The binder covers a patch of strands and loops on the DUF3617 domain-containing protein from Halomonas chromatireducens. Methionines and other nonpolar side chains lie here among small polar residues, with acidic groups around the edges. All structures and binding effects are computational predictions, with no experimental measurement behind them.

Target sequence: MPFRSLLAATVLMLPLTAVAESPNIVPGQWQFTSTTSVEGDMPIPDQTESHQECIVQGDLDDADFQFLEVEEGCELLEHNVSADGVDYKMVCHADGGQADIDGRMDFLGERVEGSVNIQTDSPMGEMTMNTTIEGERLGDC

Starting binder, a nanobody (VHH): EVQLVESGGGVVQPGGSLRLSCVASRISFSFFFMAWYRQTPGNQRDWLATIFLFGSAGYADSVKGRFTVSRDNAKNTVYLQMNSLRPEDTALYYCRDLIFGYWGQGTLVTVSS

Computed backbone of the complex, before any changes:
């Protein structure tokens, strides 16, 4: 999964007068680690994954913050995008329930920190999912 | 709404392998967090494995090391590779969307000599 896929999971882009804003991220060899916990009707242990990738300035200059159209049944309640980070809140409705989604990513130069919280309420029960994301620059590629 | 369709079930001998598929009817946020369960008659559905958006996965102890979950996001598909199958793995296997709780209809796996 490329760096942009991780950012796309938590990032919203302003569509109108948006100037391509470069994230506050220093190019180099990066390690990303995410941990997801699930609370609900099933006993799922916390899951941690990590991967490394080389981020070059071209990746950051081409930062393609996808304009996130509201998926069927979802409403974007708020979002903020800047060089220092992104955050957003969204609510989604479908037959059988509602999901409240909170996302955030901080761009801290040689580190990134973020989280996605999803709270659902449906006839199948309540579920809370939390993913924390940490990125750390290890050095030059 | 998301519809989930499992396939790949069948009859195998002990020690055999099967690969199950779960196809989602459309790309949506709900496909980001998917799980596999199984059910024997008279019992609740047992969690087996979860796969997250970026491919990390967790497994129940009963299948760890024998089952592998994977995904192909371009095809809206999640897989369950089942190796070293045992008679006690005989069950109806389901995929589930973890965001809204939708279930597929299930695919039957029978492990017998």
């Amino acid at each position: 999964m490329p760096f942009r896929s991780l950012l796309a999971a938590t990032v919203l882009m302003l569509p109108l007068t948006a100037v391509a804003e470069s994230p506050n991220i220093v190019p180099g060899q990066w390690q990303f680690t995410s941990t997801t916990s699930v609370e609900g009707d099933m006993p799922i242990p916390d899951q941690t994954e990590s991967h490394q990738e080389c981020i070059v300035q071209g990746d950051l200059d081409d930062a393609d913050f996808q304009f996130l159209e509201v998926e069927e049944g979802c409403e974007l309640l708020e979002h903020n995008v800047s060089a220092d980070g992104v955050d957003y809140k969204m609510v989604c409705h479908a037959d059988g329930g509602q999901a409240d989604i909170d996302g955030r990513m901080d761009f801290l130069g040689e580190r990134v920190e973020g989280s996605v919280n999803i709270q659902t309420d449906s006839p199948m029960g309540e579920m809370t999912m939390n993913t924390t994301i940490e990125g750390e620059r290890l050095g030059d590629c | 709404e998301v519809q989930l369709v499992e396939s790949g079930g069948g009859v195998v001998q002990p020690g055999g392998s099967l690969r199950l598929s779960c196809v989602a009817s459309r790309i949506s946020f709900s496909f980001f967090f998917m799980a596999w369960y199984r059910q024997t008659p008279g019992n609740q559905r047992d969690w087996l494995a979860t796969i997250f958006l970026f491919g990390s996965a967790g497994y129940a102890d009963s299948v760890k090391g024998r089952f592998t979950v994977s995904r192909d996001n371009a095809k809206n598909t999640v897989y369950l590779q089942m190796n070293s199958l045992r008679p006690e793995d005989t069950a109806l296997y389901y995929c589930r969307d973890l965001i809204f709780g939708y279930w597929g209809q299930g695919t039957l796996v029978t492990v017998s000599s």

Residues are numbered sequentially along each chain, not by an antibody scheme. Every swap is in the binder, and each round builds on the running best, initially the starting design.

## Round 1: L98Y/G101V

Predicted binding after L98Y/G101V, both in CDR3, is worse than that of the running best. The binder's Leu98 rests against target Met42, Met127 and Met129, while Gly101 grazes target Met124. The variant has no reliable pose. Extra bulk may fit poorly among these methionines.

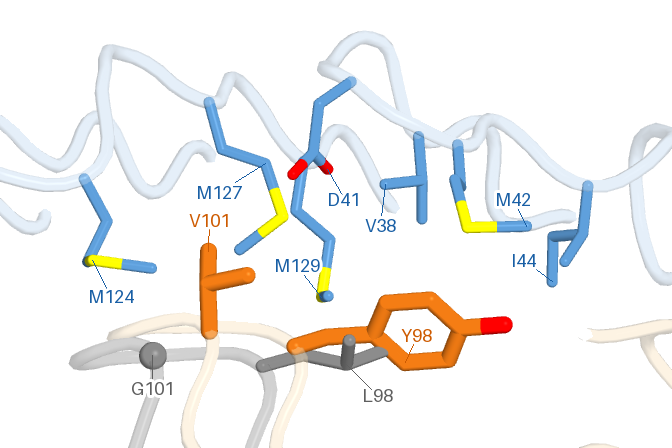
L98Y/G101V near target Met42, Met124, Met127 and Met129, with old side chains gray, new ones orange and target residues blue. Each close-up shows one of several predicted models, with close polar atoms joined by dashes; some don't hold up in repeat predictions, and the text doesn't count them.

## Round 2: F33R/Y102Q

For this binder, F33R/Y102Q is predicted to hinder binding. Phe33 in CDR1 lies against target Ile118 and Met129, and Tyr102 in CDR3 brushes target Ala94 and Asp95. The variant cannot be placed confidently. Arginine's charge probably suits the nonpolar site poorly, though a ring is also lost at 102.

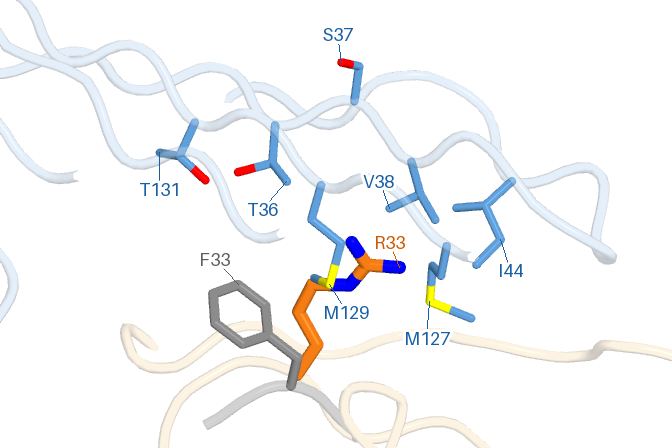
F33R overlaid on the earlier pose, near target Thr36, Val38 and Met129.

## Round 3: F33W/G58N

For F33W/G58N, the computed verdict is strongly favorable. The binder's Trp33 keeps target Met129 and trades Ile118 for Thr36. In CDR2, Gly58 offers only a backbone hydrogen bond to target Gln47, whereas Asn58 lies against Gln47 and hydrogen-bonds to target Thr48, including its backbone.

The pose shifts, bringing binder Thr50 into a hydrogen bond with Gln47 and moving binder Glu1 away from the like charge of target Asp95. A broader ring and an added amide may both contribute. Both swaps carry forward.

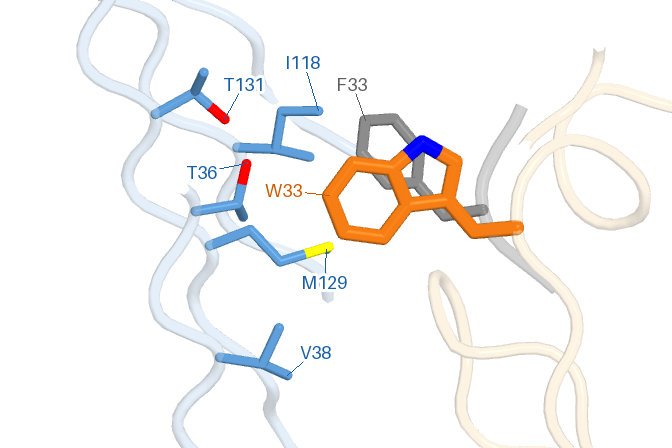
F33W near target Thr36, Ile118 and Met129.

## Round 4: S30N/F100I

With S30N/F100I, the binder is expected to fall far short of the running best. Ser30 in CDR1 hydrogen-bonds to target Asp95. Phe100 in CDR3 spreads over target Ala94, Gly97, Gln98, Ala99, Thr120 and Ser122. No dependable pose remains, perhaps because branched isoleucine cannot cover this surface as a flat ring does.

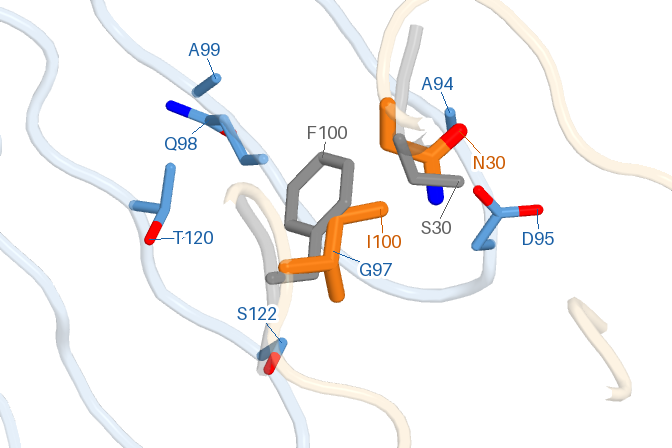
S30N/F100I overlaid on the earlier pose, near target Ala94, Asp95, Ala99 and Thr120.

## Round 5: S30I/Y102G

Modelled binding after S30I/Y102G is much worse than that of the running best. The binder's Ile30 gives up serine's hydrogen bond to target Asp95 and only skims Glu71. Tyr102 bonds to the Asp95 backbone and leans on target Met124, but Gly102 makes no lasting contact. The pose shifts, plausibly because both holds on the Asp95 loop are gone.

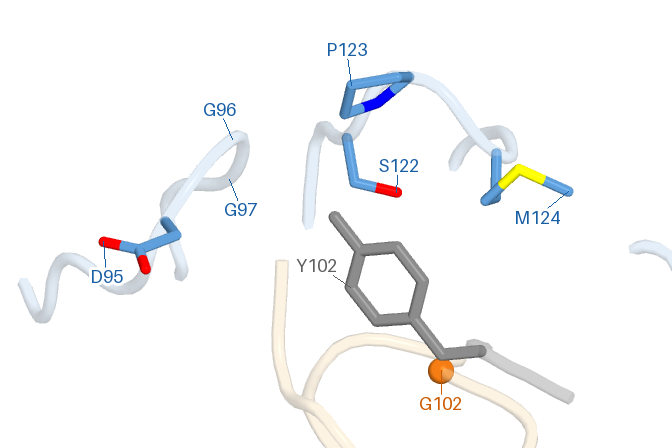
Y102G near target Asp95, Pro123 and Met124.

## Round 6: T50Q/G101M

T50Q/G101M is predicted to hinder binding severely. Thr50 in CDR2 sits against target Gln47 and hydrogen-bonds to it, while Gly101 lightly meets target Met124 and Met127. The variant's placement is uncertain, and either longer side chain could crowd the interface.

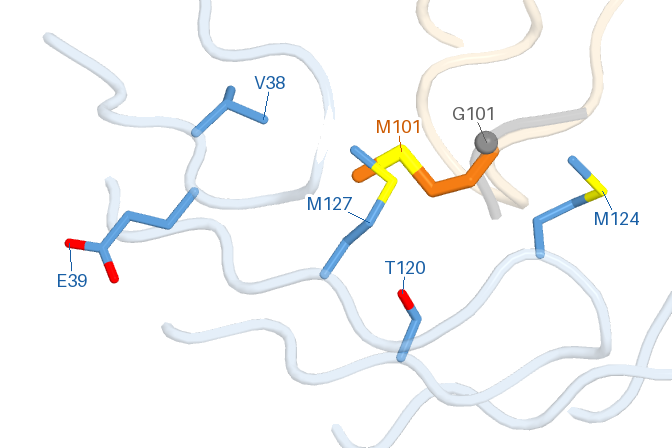
G101M overlaid on the earlier pose, near target Met124 and Met127.

## Round 7: W33F/F52N

The prediction for W33F/F52N is strongly unfavorable. The binder's Trp33 covers target Thr36 and Met129, and Phe52 in CDR2 lies along target Gln47 and Glu49. With both side chains smaller, no reliable pose emerges. Lost packing is a possible cause, but this round cannot separate the swaps.

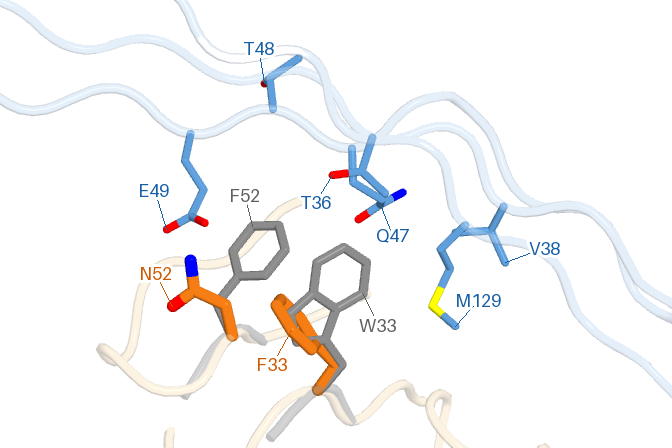
W33F/F52N overlaid on the earlier pose, near target Thr36, Gln47, Glu49 and Met129.

## Round 8: W33Y/N58T

Carrying W33Y/N58T, the binder is expected to underperform the running best. Tyr33 retains target Met129 but loses Thr36. The binder's Thr58 hydrogen-bonds to target Gln47 in place of asparagine's bonds to Thr48. Similar chemistry with shorter reach seems insufficient here.

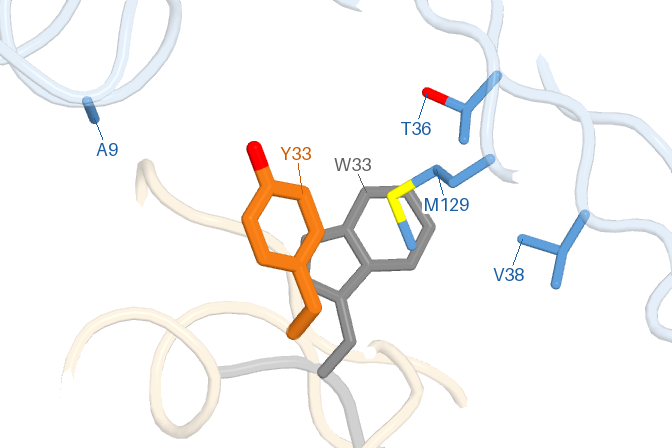
W33Y near target Thr36, Val38 and Met129.

## Round 9: S30R/F52N

Predicted binding after S30R/F52N is better than that of the running best. The binder's Arg30 replaces serine's hydrogen bond with a salt bridge and packing against target Asp95. Asn52 gives up phenylalanine's contacts with target Gln47 and Glu49, while binder Trp33 now reaches Gln47.

Charge pairing is the likelier source of the gain. The ring at 52 appears dispensable here, which hints that losing Trp33 mattered in round 7. Both swaps are kept.

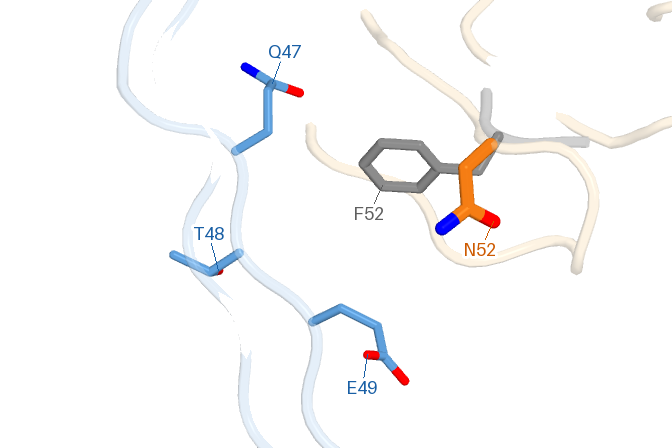
F52N near target Gln47, Thr48 and Glu49.

## Round 10: R30L/G101K

In the model, R30L/G101K greatly hinders binding. The binder's Leu30 loses arginine's salt bridge to target Asp95 and finds no stable partner. Lys101 does far more than glycine, pairing with target Asp41, lying against Met124 and Met127, and bonding to the Glu126 backbone. However, the pose shifts and binder Asn58 loses a hydrogen bond to target Thr48. The new contacts apparently cannot offset the losses.

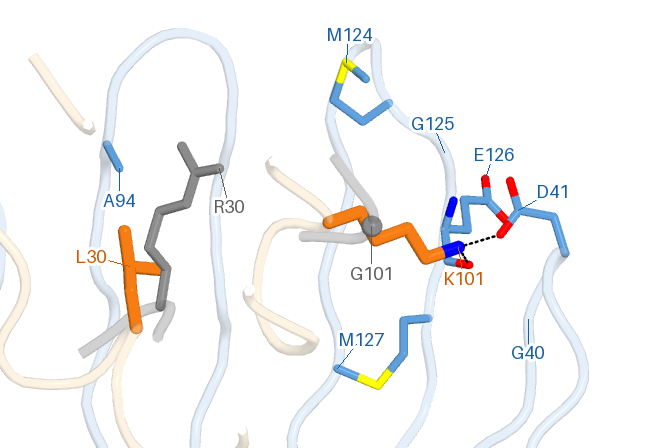
R30L/G101K near target Asp41, Met124, Glu126 and Met127.

## Round 11: I99W/F100S

The computed call on I99W/F100S is strongly unfavorable. Ile99 in CDR3 nestles against target Ile118 and Met129, and the backbones of Ile99 and Phe100 bond to target Thr120 and Ser122, respectively. The variant has no trustworthy pose. Tryptophan may overfill one site while serine leaves the other largely bare.

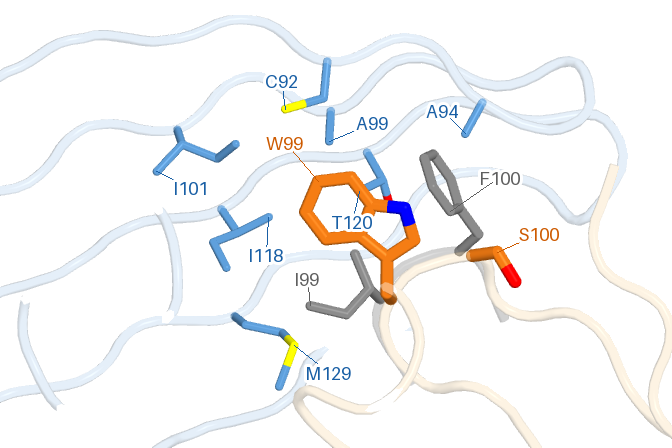
I99W/F100S overlaid on the earlier pose, near target Ala94, Ile118, Thr120 and Met129.

## Round 12: S56A/Y102A

With S56A/Y102A included, the binder is predicted to trail the running best by a wide margin. Ser56 in CDR2 touches target Glu49, and Tyr102 spans target Asp95 and Met124. The variant cannot be positioned with confidence. As in round 5, removing the tyrosine is a plausible but unisolated cause.

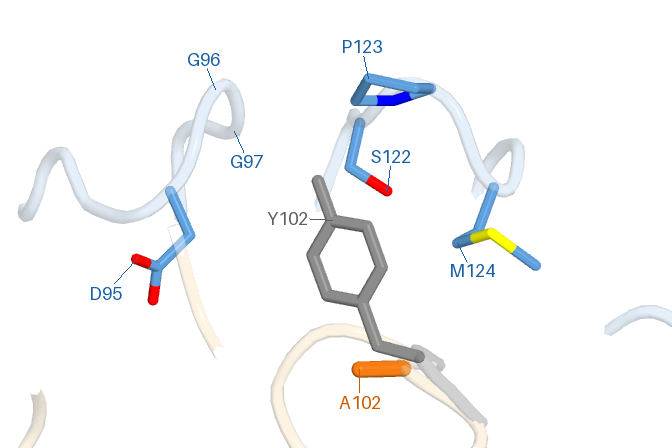
Y102A overlaid on the earlier pose, near target Asp95, Pro123 and Met124.

## Round 13: W33L/G101Y

Computed binding after W33L/G101Y is far worse than that of the running best, and the pose is uncertain. Leucine offers less surface than the binder's Trp33, which spans target Thr36, Gln47 and Met129. Tyrosine, meanwhile, may be too large where Gly101 skirts target Met124 and Met127.

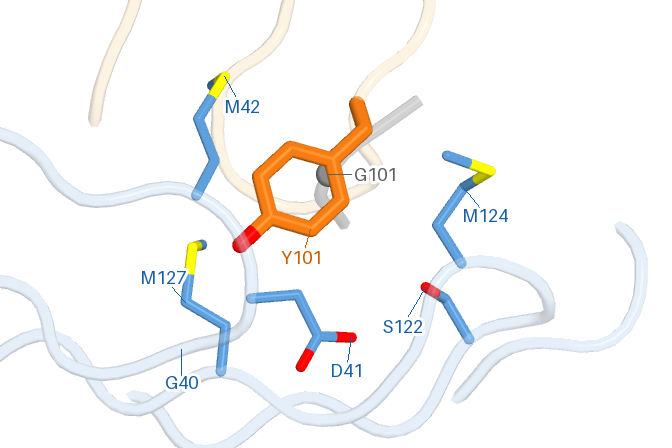
G101Y near target Asp41, Met124 and Met127.

## Round 14: T50I/G101R

T50I/G101R is expected to hinder binding badly. Isoleucine lacks the hydroxyl that the binder's Thr50 offers to target Gln47, and arginine adds length and charge at 101, beside the target methionines. No convincing pose results, and either swap could be responsible.

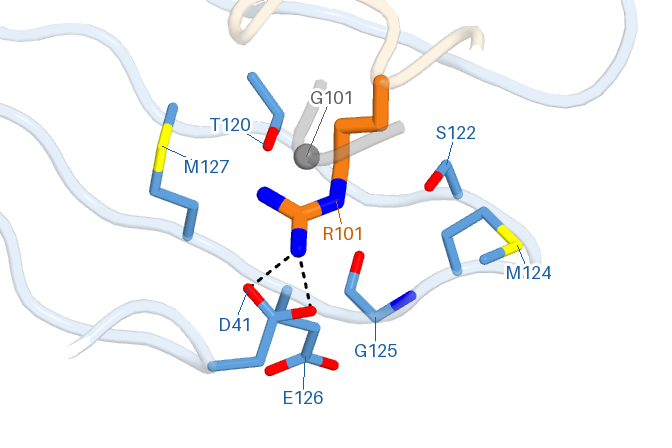
G101R near target Asp41, Met124, Glu126 and Met127.

## Round 15: F100Y/G101S

The predicted effect of F100Y/G101S is strongly unfavorable. The binder's Tyr100 keeps most of phenylalanine's contacts but loses target Thr120, and Ser101, like glycine, only grazes target Met124 and Met127. Elsewhere, binder Tyr37 gains a bond to the target's Met42 backbone, while Arg30 loses its salt bridge to target Asp95. That loss may matter, but the modest local changes hardly explain so large a drop.

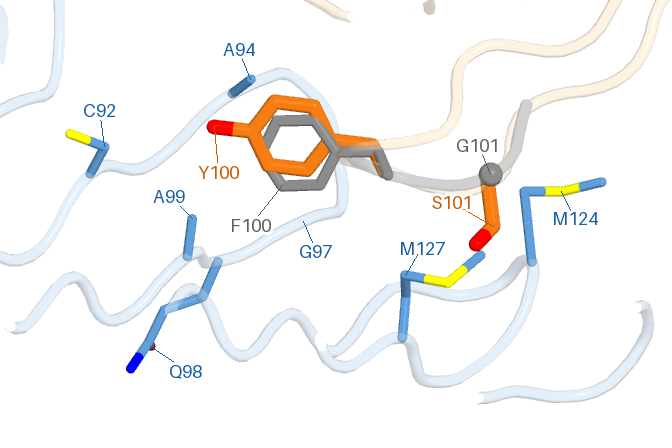
F100Y/G101S near target Ala94, Ala99, Met124 and Met127.

## Round 16: R30T/R96E

With R30T/R96E, the binder is expected to lag far behind the running best. Arg30 pairs with target Asp95, and Arg96 in CDR3 pairs with target Asp41 while resting on Met127. The variant lacks a reliable pose. It removes both positive charges, and Glu96 would probably repel Asp41.

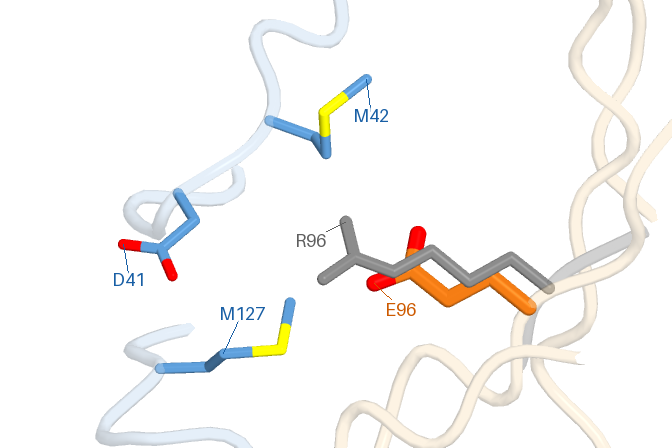
R96E near target Asp41, Met42 and Met127.

## Round 17: R26L/F32Y

Modelled binding after R26L/F32Y, both in CDR1, is better than that of the running best. The binder's Arg26 has no persistent contact at this stage, whereas Leu26 settles against target Asp95. Phe32 touches target Ala9, while Tyr32 hydrogen-bonds to Asp95, presumably through its added hydroxyl.

The backbone of binder Ile27 also bonds to Asp95, and Arg30 forms a salt bridge with target Glu71, though binder Phe29 loses contacts. The gain may come from CDR1 fitting better as a whole. Both swaps carry forward.

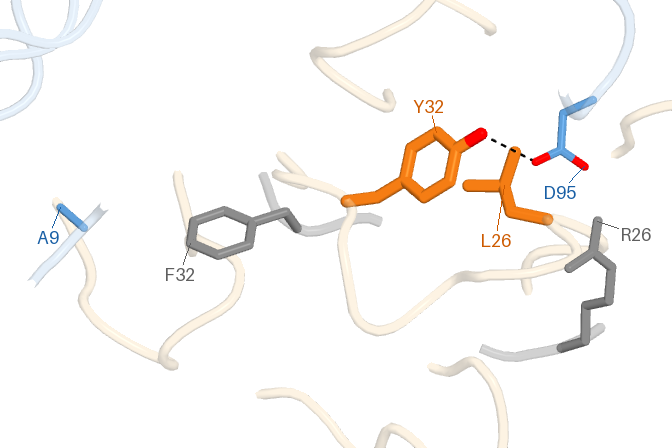
R26L/F32Y near target Ala9 and Asp95.

## Round 18: W33L/N58G

For this binder, W33L/N58G is predicted to hinder binding. Leu33 keeps target Met129 but loses Thr36 and Gln47. The binder's Gly58 forfeits asparagine's bond to the target's Thr48 backbone, and Thr50 loses its bond to Gln47. New hydrogen bonds from binder Asn52 and Ser56 to target Glu49 seem not to compensate.

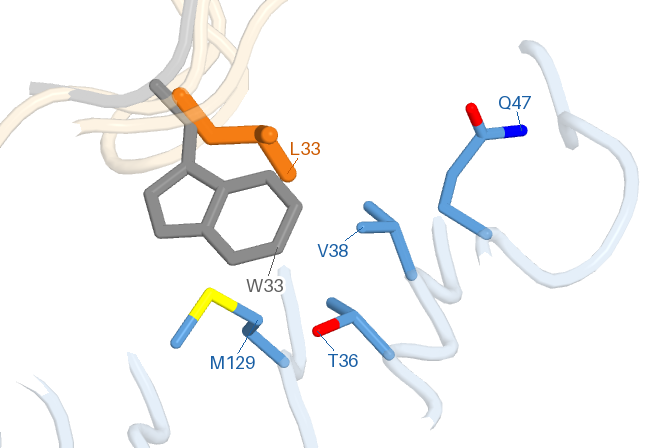
W33L near target Thr36, Gln47 and Met129.

## What this target favors

The best design overall comes from round 17 and carries R26L/S30R/F32Y/F33W/F52N/G58N. Its interface is modelled with confidence, and its predicted binding is far better than that of the starting design.

Final sequence: EVQLVESGGGVVQPGGSLRLSCVASLISFRFYWMAWYRQTPGNQRDWLATINLFGSANYADSVKGRFTVSRDNAKNTVYLQMNSLRPEDTALYYCRDLIFGYWGQGTLVTVSS

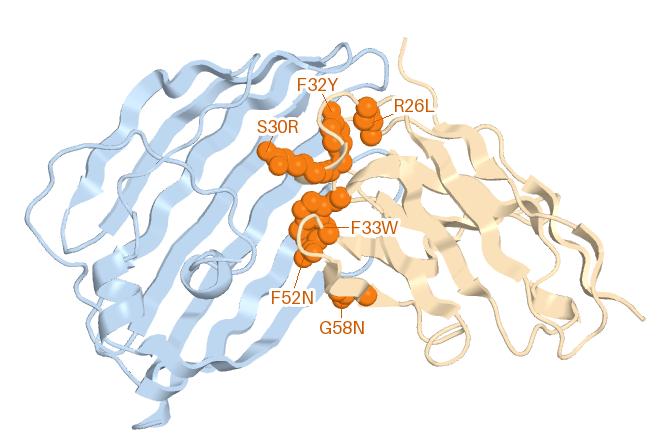
The final complex, with the target pale blue, the binder pale orange and side chains that differ from the start shown as orange spheres.

Every round changes two residues, so preferences at single positions are inferences. The predictions favor a broad ring at binder position 33, where tryptophan spans target Thr36, Gln47 and Met129. Beside it, they favor polar Thr50 and Asn58 as partners for target Gln47 and Thr48. Position 52 can do without a ring.

Around target Asp95, the predictions favor packing from binder Leu26 and hydrogen bonds from Tyr32, Tyr102 and the Ile27 backbone. Positive charge suits binder positions 30 and 96, which face target Glu71 and Asp41 in the final model. CDR3 does best with nonpolar Leu98, Ile99 and Phe100, the phenylalanine covering the target's Ala94 to Ala99 stretch.

The models argue against shrinking binder Trp33, replacing Phe100 or Tyr102, and removing the charge at 30 or reversing it at 96. They also favor leaving Gly101 alone, since every variant with a side chain there fares worse, even one that adds a salt bridge.